User: What is the target?

Advisor: It is a bacterial family 2 glycosyltransferase, possibly just one domain of the protein.

User: Here are the sequences.

Target: MTFDHAAPTVRLSVVLPAFNEAENIPRAITAAVDALERLNISFEIIVVDDGSHDDTGTLAQAAQREDPRVRAVHHPRNRGYGAALKSGILSAGRADLLHRRGSAV

Starting minibinder: QSYFDENGELKMPFYIILRDKNGNPINLFDAFSKRPDVEPETVTVDDETYYVVRGYDVKMEEVVKDIEEVLKQQ

Computed backbone of the complex, before any changes:
């Protein structure tokens, strides 16, 4: 027990799949945040890095560090549309997914 | 596929999940089922049902406007 609760329940989750999008992903994340801010509700951008070979995953992680509304999910290899959707849904509304079941971050 | 249209405006990301103030998923079928550029879906994960929408070349700004209308009805 304590006051270190996970982030509040998120009203809107946007799943943003990415595969080899290093040139576009930082701008796409910024544009998505800007578009959603007008709703005046809690929201998150869940970037699902679907096994990218370029800097996509690193850039998504950097965005997560810079903005707590941005979260990165990483696949070890490209798994396609259905898997990216499922991963994003499993992340939705759960601020502590960064540390679940894995080794040290 | 580009996240941006020819004018540099953000297109809808593939999936949106909206929840009410109690955390329950909002059914988006009424708001989106008649748009040819957005497809509402139902997905079940771990015994929970989610209403998601997938966009096809639609501006994110237009989807945000539709979300505002849904929220006004809550």
């Amino acid at each position: 027990m304590t006051f270190d609760h996970a982030a509040p329940t998120v009203r809107l989750s946007v799943v943003l799949p990415a595969f080899n999008e290093a040139e576009n992903i930082p701008r796409a994340i910024t544009a998505a945040v800007d578009a959603l801010e007008r709703l005046n509700i809690s929201f998150e951008i869940i970037v699902v890095d679907d096994g990218s070979h370029d800097d996509t995953g690193t850039l998504a992680q950097a965005a997560q560090r810079e903005d707590p509304r941005v979260r990165a999910v990483h696949h070890p290899r490209n798994r396609g549309y259905g898997a990216a959707l499922k991963s994003g849904i499993l992340s939705a509304g759960r601020a502590d997914l960064l540390h679940r079941r894995g080794s040290a971050v | 596929q580009s996240y941006f249209d020819e004018n540099g405006e953000l297109k809808m990301p593939f999936y949106i999940i909206l929840r009410d103030k109690n955390g329950n998923p909002i059914n988006l079928f009424d708001a989106f089922s008649k748009r040819p550029d957005v497809e509402p879906e139902t997905v079940t994960v771990d015994d929970e049902t989610y209403y998601v929408v997938r966009g096809y070349d639609v501006k994110m700004e237009e989807v945000v406007k539709d979300i505002e209308e849904v929220l006004k009805q809550q």

Where does the binder sit?

Advisor: Its second strand pairs with the target strand running from Arg11 to Val15. Its first strand lies near target Asn24 and Ala28, its second helix meets Ala35 and Leu39, and its sheet covers Ile89. All effects on binding here come from computation rather than measurement. Each mutant is compared with the working design, the best so far.

User: What does Gln1Asp/Phe4Ile/Leu10Ile do? Gln1 grazes target Glu21, Phe4 packs on Arg27 and Ala28, and Leu10 on Ala31 and Ala32.

Advisor: It is predicted to be beneficial and becomes the working design. Ile4 shifts to target Ala28 and Ala31, Ile10 has no steady contact, and Asp1 grazes Asn24. Isoleucine favors strands, which may help, but no mutation can be credited alone.

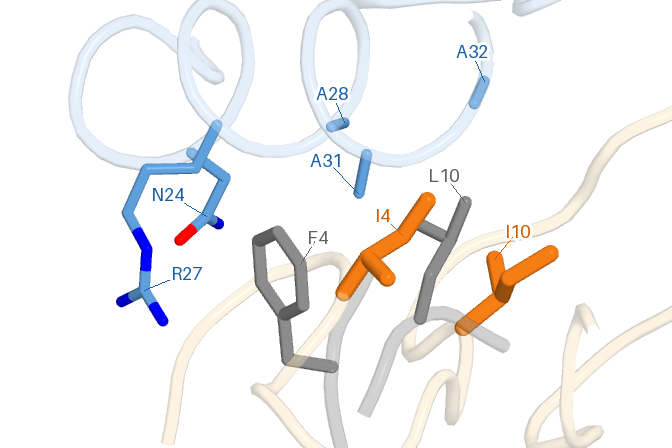
Phe4Ile and Leu10Ile near target Arg27, Ala28 and Ala31, with old side chains gray, new ones orange and target residues blue. In every panel, a dashed line is a polar contact in that particular model; the discussion ignores those that don't recur across predictions.

User: Next is Tyr3Phe/Pro13Ile/Arg19Tyr. Tyr3 touches target Leu16, Asn24 and Ala28, Pro13 touches Tyr81, and Arg19 pairs with Arg11.

Advisor: The predicted effect is neutral, so the working design stays. Phe3 loses its contacts, Ile13 keeps target Tyr81, and Tyr19 retains the backbone pairing while adding Leu12 and Arg94. Gains and losses may cancel.

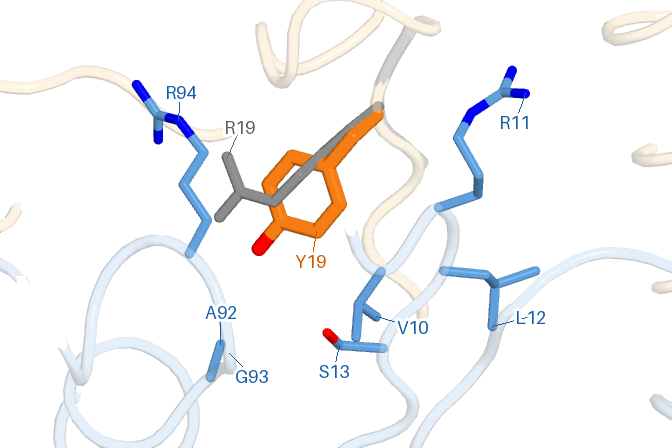
Arg19Tyr near target Arg11, Leu12 and Arg94.

User: And Ile4Phe/Lys11Tyr/Met12Leu? Ile4 rests on target Ala28 and Ala31, Met12 on Glu21, and Lys11 on nothing steadily.

Advisor: The modelled interaction gets weaker, and the mutant is dropped. Phe4 returns to target Arg27 and Ala28, while Tyr11 and Leu12 make no lasting contact. Losing methionine's reach may matter, as may the ring's bulk.

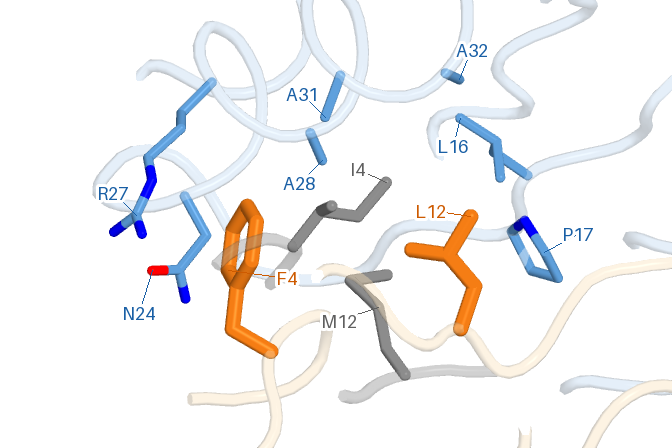
Ile4Phe and Met12Leu near target Leu16, Arg27 and Ala28.

User: What about Asp1Glu/Leu18Phe/Asp46Ser? Leu18 packs on target Leu12, while the aspartates brush Asn24 and Leu90.

Advisor: This is predicted to weaken binding and is set aside. Phe18 adds target Arg11, but binder Ile17 loses Ile89 and binder Ile67 loses Leu39. The larger ring may disturb nearby packing.

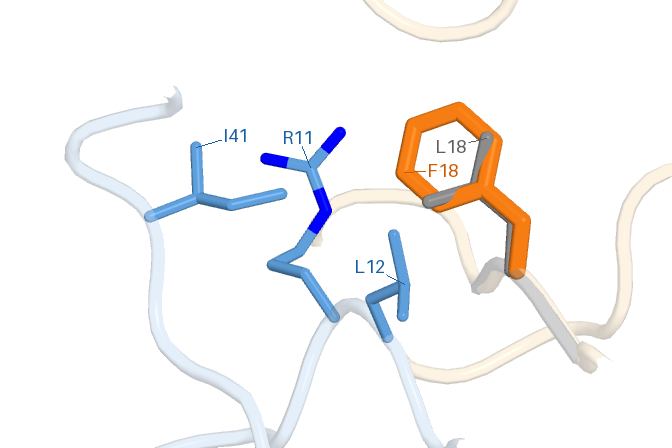
Leu18Phe near target Arg11, Leu12 and Ile41.

User: In Asp5Ser/Val45Ile/Arg54Val, only Val45 starts with steady contacts, on target Lys86, Ile89 and Leu90. What happens?

Advisor: The mutant is predicted to be neutral and is not kept. Ile45 covers the same residues, so its extra carbon apparently adds little. Ser5 only skims target Arg27.

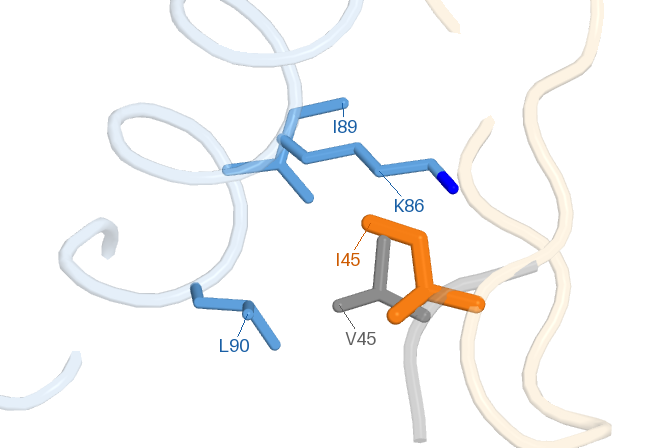
Val45Ile near target Lys86, Ile89 and Leu90.

User: How does Tyr3Trp/Leu18Tyr/Lys21Arg/Glu48Tyr fare? Tyr3 touches target Leu16, Asn24 and Ala28, Leu18 touches Leu12, Lys21 grazes Arg11, and Glu48 has no steady partner.

Advisor: It is predicted to be deleterious, so it is dropped. Trp3, Tyr18 and Arg21 form hydrogen bonds with target Glu21, Arg11 and Thr9, respectively. These gains don't explain the result, though both mutants with a ring at position 18 fare worse.

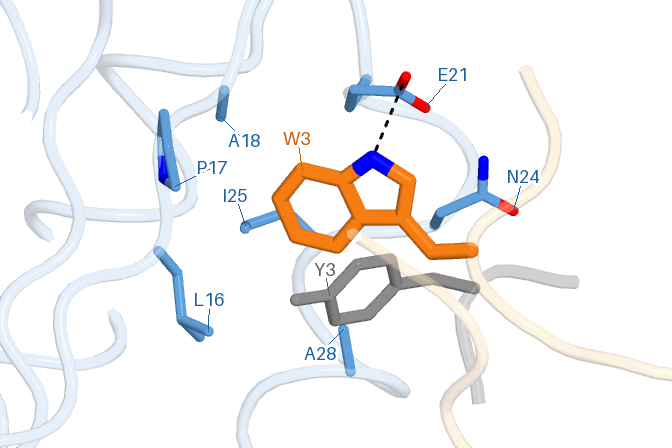
Tyr3Trp near target Glu21, Asn24 and Ile25.

User: Consider Asp1Arg/Ser2Ala/Lys21Pro/Leu71Ala. The first three lightly touch target Asn24, Arg27 or Arg11, and Leu71 packs on Ile41.

Advisor: Binding is predicted to weaken, and the working design stands. Ala2 makes backbone hydrogen bonds with target Glu21 and Asn24, and Pro21 packs on Arg11. However, Ala71 hardly reaches Ile41 and binder Leu18 loses Leu12, so thinner hydrophobic packing is a plausible cause.

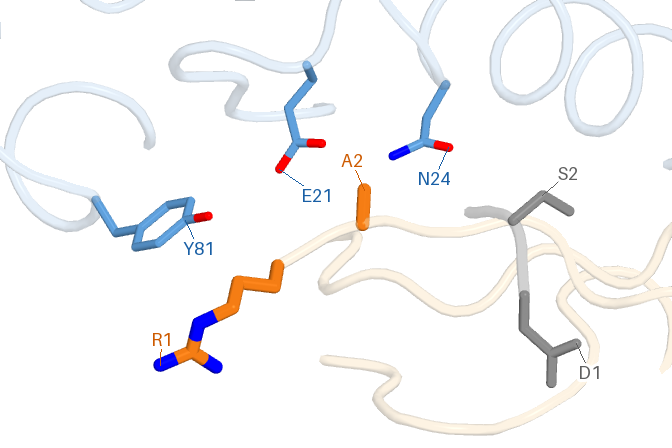
Ser2Ala and Asp1Arg near target Glu21, Asn24 and Tyr81, with the old binder laid onto the new pose.

User: What of Pro13Thr/Glu41Met/Asp46Asn/Val64Ile? Pro13 packs on target Tyr81 and Val64 on Ala35 and Leu39. Asp46 brushes Leu90, and Glu41 has no steady contact.

Advisor: The modelled interaction gets stronger, making this the working design. Ile64 adds target Leu36, Thr13 keeps Tyr81, and Met41 grazes Leu85. Fuller packing between the helices may contribute, as may threonine suiting a strand better than proline.

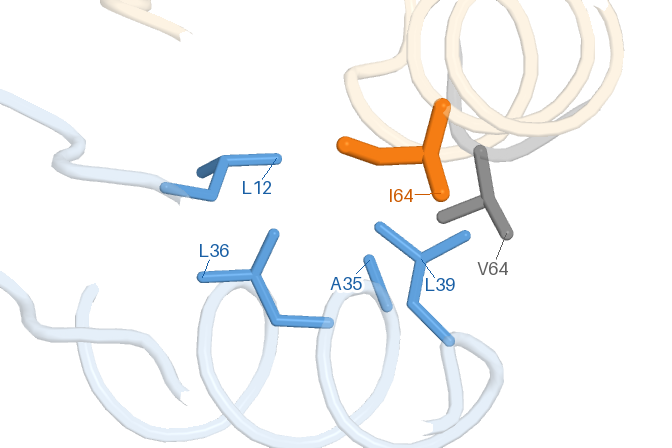
Val64Ile near target Ala35, Leu36 and Leu39.

User: Now Arg19Gln/Met60Leu/Glu61Val. Arg19 hydrogen bonds with target Val10, Arg11 and Ser13, Met60 packs on Val14, Ala32 and Ala35, and Glu61 forms a salt bridge with Arg38.

Advisor: The prediction is neutral, and nothing carries forward. Gln19 keeps the backbone bonds to target Arg11, and Leu60 keeps both alanines. Val61 cannot form the salt bridge, but binder Glu68 takes it over, perhaps compensating.

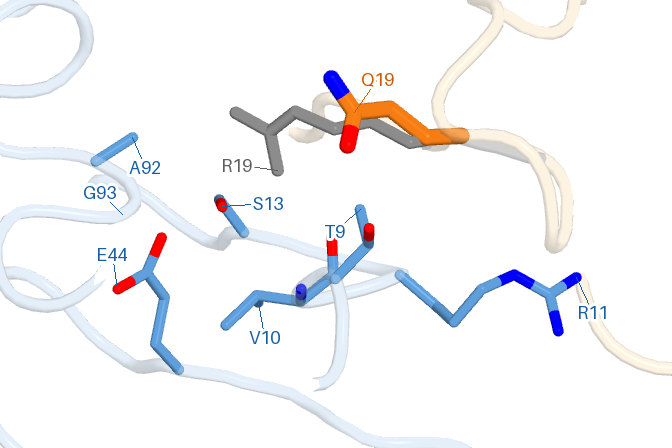
Arg19Gln near target Val10, Arg11 and Ser13.

User: And Tyr15Asn/Ile16Leu/Asp66Pro? Tyr15 pairs with target Val15 and also packs on Pro17 and Leu85. Ile16 touches Leu12, and Asp66 has no steady partner.

Advisor: This is predicted to strengthen binding and becomes the working design. Asn15 keeps the pairing and adds hydrogen bonds to target Tyr81 and the Val15 backbone, which a short amide seems well placed to make. Leu16 moves to Val14. Pro66 makes no steady contact, and its role is unclear.

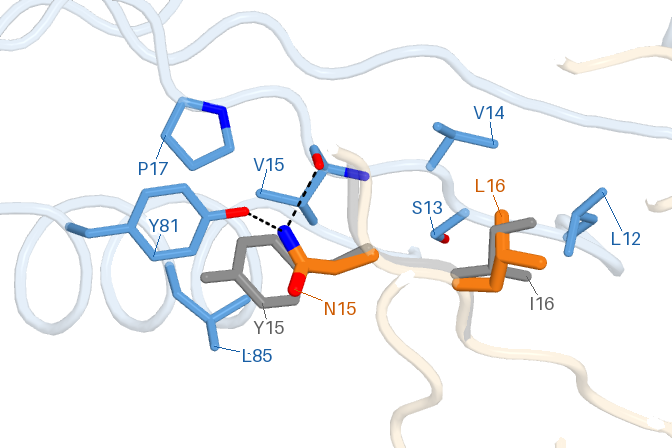
Tyr15Asn and Ile16Leu near target Val14, Val15 and Tyr81.

User: What does Ile4Thr/Gly23Ser/Glu48Gln do? Ile4 now packs on target Arg27, Gly23 skims Thr9, and Glu48 touches nothing steadily.

Advisor: The modelled interaction hardly changes, so the working design stays. Thr4 hydrogen bonds with target Arg27, and Ser23 with Thr9. Such bonds may merely replace ones made with water.

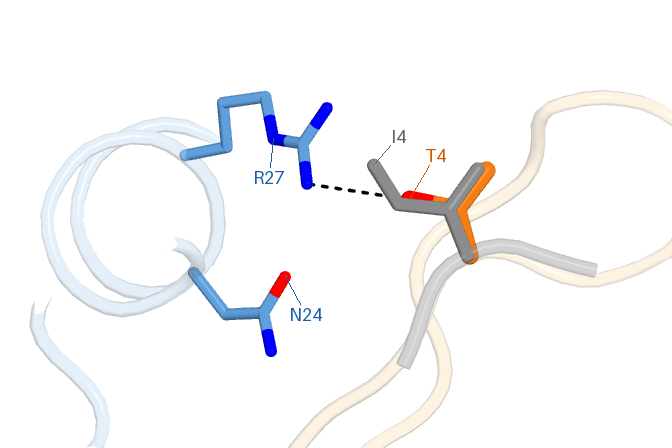
Ile4Thr near target Asn24 and Arg27.

User: Next is Ile17Asn/Glu61Leu/Glu68Asp/Leu71Met. Ile17 pairs with target Ser13 and packs on Ile89, Leu71 touches Ile41, and both glutamates graze Arg38.

Advisor: It is predicted to be strongly deleterious and is discarded. The binder cannot be placed reliably, so its new contacts are unknown. A polar asparagine facing hydrophobic target Ile89 is one suspect.

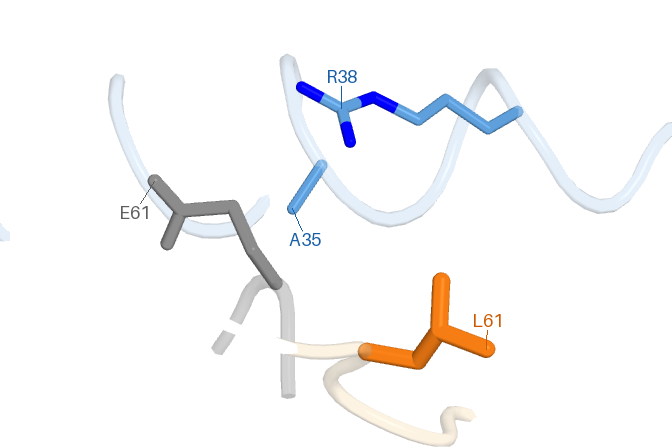
Glu61Leu near target Ala35 and Arg38, with the mutant laid onto the earlier design's pose.

User: How about Met12Val/Asp20Lys/Val52Phe/Met60His? Met12 packs on target Ala28 and Met60 on Ala32, Ala35 and Leu36. Asp20 brushes Thr9 and Arg11, and Val52 brushes Ile89.

Advisor: The modelled interaction gets much weaker, and the mutant is dropped. His60 loses target Ala32 and Leu36, and Val12 scarcely reaches Ala28. Phe52 packs on Leu85 and Ile89, but binder Val45 loses Ile89. Polar histidine may suit its hydrophobic patch poorly, and phenylalanine may crowd its neighbors.

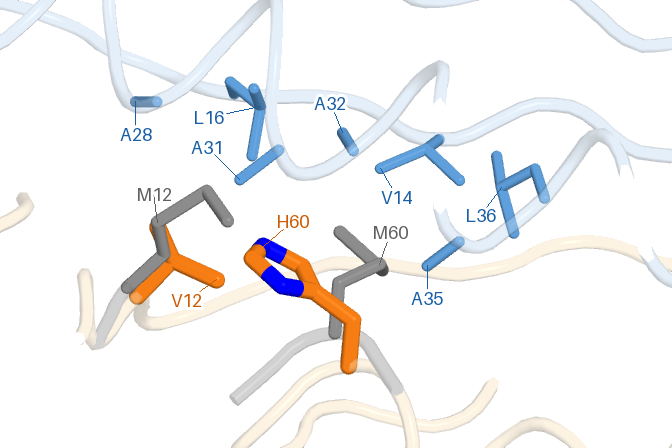
Met60His and Met12Val near target Ala28, Ala32 and Leu36.

User: And Ile10Thr/Ile17Lys/Leu18Met/Thr44Ile? Ile10 packs on target Arg27 and Ala28, Ile17 on Ile89, and Leu18 on Leu12. Thr44 grazes Lys86.

Advisor: Binding is predicted to weaken sharply, so this is not kept. Lys17 still pairs with target Ser13 but loses Ile89, Thr10 only skims Asn24, and Met18 keeps Leu12. Both polar replacements of Ile17 accompany large losses, suggesting that this position needs a hydrophobic side chain.

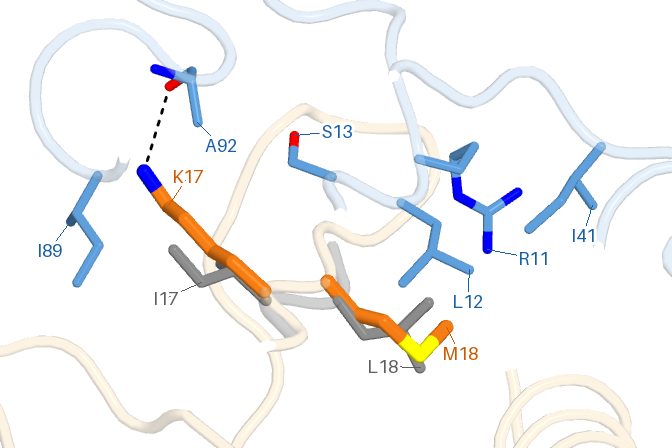
Ile17Lys and Leu18Met near target Leu12, Ser13 and Ile89.

User: What about Phe14Met/Leu16Gly/Met60Arg/Glu68Gly? Leu16 packs on target Val14 and Met60 on Ala32, Ala35 and Leu36. Phe14 lightly touches the target strand and Tyr81, and Glu68 grazes Arg38 and Leu39.

Advisor: The predicted effect is severely deleterious, and it is discarded. No trustworthy bound arrangement emerges. Glycines may destabilize the binder's strand and helix, and Arg60 would bring charge to a hydrophobic patch.

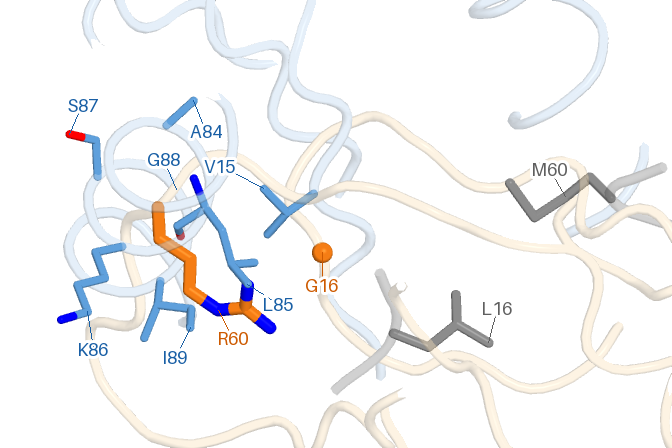
Met60Arg and Leu16Gly, laid onto the earlier design's pose, with target Val15, Leu85 and Ile89 drawn.

User: Consider Asp1Gln/Ile10Ala/Leu16Ile. Asp1 sits near the like charge of target Glu21, Ile10 packs on Arg27 and Ala28, and Leu16 on Val14.

Advisor: It is predicted to be neutral, leaving the working design in place. Gln1 removes the charge, Ala10 makes only light contact, and Ile16 switches to target Leu12. Bulk at position 10 seems dispensable.

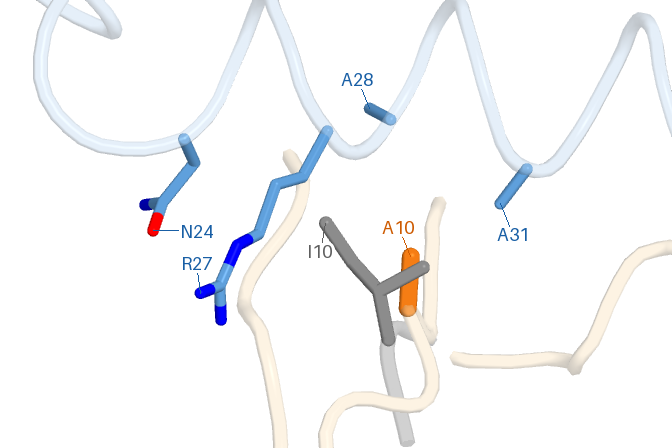
Ile10Ala near target Arg27, Ala28 and Ala31.

User: What does Ile10Leu/Asn15Tyr/Leu16Ile/Ile64Val do? Ile10 touches target Arg27 and Ala28, Asn15 bonds with Val15 and Tyr81, Leu16 touches Val14, and Ile64 touches Ala35, Leu36 and Leu39.

Advisor: These reversions are predicted to weaken binding and are dropped. Tyr15 lacks asparagine's extra hydrogen bonds, and Val64 loses target Leu36. Positions 10 and 16 tolerate change in the previous mutant, so 15 and 64 are likelier causes.

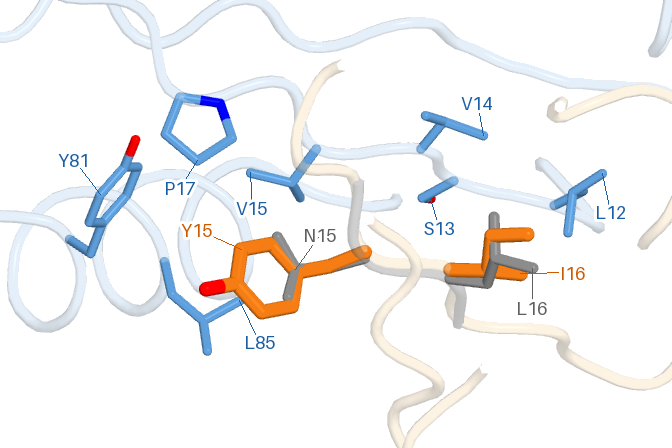
Asn15Tyr and Leu16Ile near target Val14, Val15 and Tyr81.

User: And Ile10Met/Arg19Ser/Asn22Thr? Ile10 packs on target Arg27 and Ala28, Arg19 bonds with Val10, Arg11 and Ser13, and Asn22 brushes Thr9.

Advisor: The modelled interaction stays about the same, as does the working design. Met10 adds target Ala31, while Ser19 keeps only the backbone bonds to Arg11. Position 19 apparently contributes mostly through its backbone.

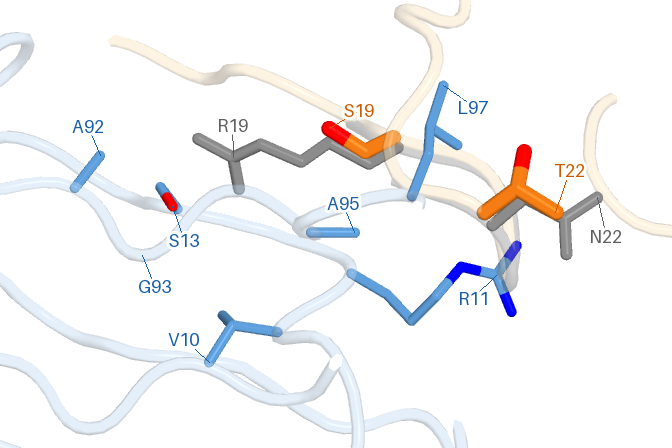
Arg19Ser and Asn22Thr near target Val10, Arg11 and Ser13.

User: How does Arg19Lys/Gly23Arg/Ile67Phe fare? Arg19 has those same bonds, Gly23 skims target Thr9, and Ile67 packs on Leu12 and Leu39.

Advisor: It is predicted to be highly deleterious and is not kept. Lys19 still pairs with target Arg11, but Arg23 puts positive charge beside that arginine. Phe67 loses Leu39 and barely reaches Leu12. Since position 19 accepts other residues, repulsion and lost packing are likelier explanations.

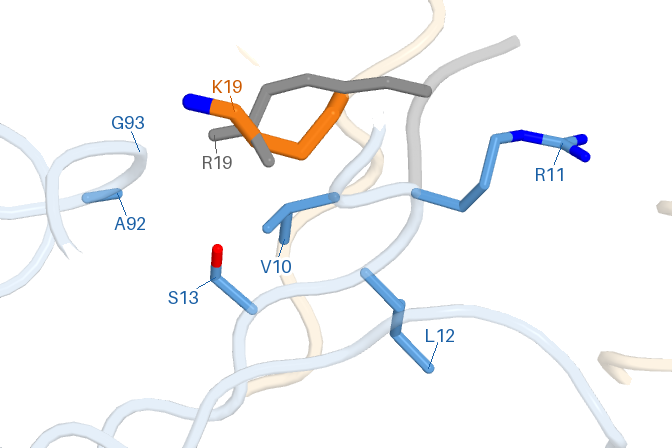
Arg19Lys near target Val10, Arg11 and Leu12.

User: Which design comes out best?

Advisor: It combines Gln1Asp/Phe4Ile/Leu10Ile, Pro13Thr/Glu41Met/Asp46Asn/Val64Ile and Tyr15Asn/Ile16Leu/Asp66Pro. Its predicted binding is far stronger than the starting design's, and its interface is modelled with confidence.

Final design: DSYIDENGEIKMTFNLILRDKNGNPINLFDAFSKRPDVEPMTVTVNDETYYVVRGYDVKMEEVIKPIEEVLKQQ

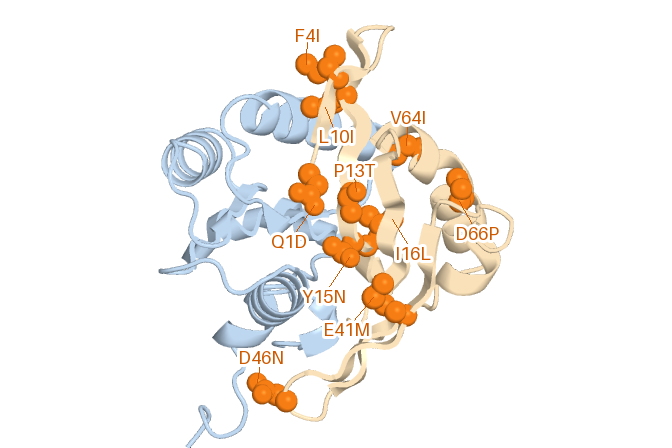
The whole final complex, with the target pale blue, the binder pale orange and side chains that differ from the start as orange spheres.

User: What does this target want from a binder?

Advisor: The predictions favor a strand whose positions 15, 17 and 19 pair with target Val15, Ser13 and Arg11. They favor asparagine at 15 for hydrogen bonding, isoleucine at 17 against target Ile89, and leucine at 18 against Leu12. Valine or isoleucine at 45 helps cover Ile89.

On the binder's helix, they favor methionine or leucine at 60, isoleucine at 64 and 67, and leucine at 71, facing the hydrophobic surface from target Ala32 to Ile41. Binder positions 10 and 19 accept varied side chains.

Because mutations come in groups, these assignments remain inferences. The predictions disfavor polar or charged residues at 17 and 60, rings at 18 and 67, glycine within the paired strand or helix, and added positive charge beside target Arg11.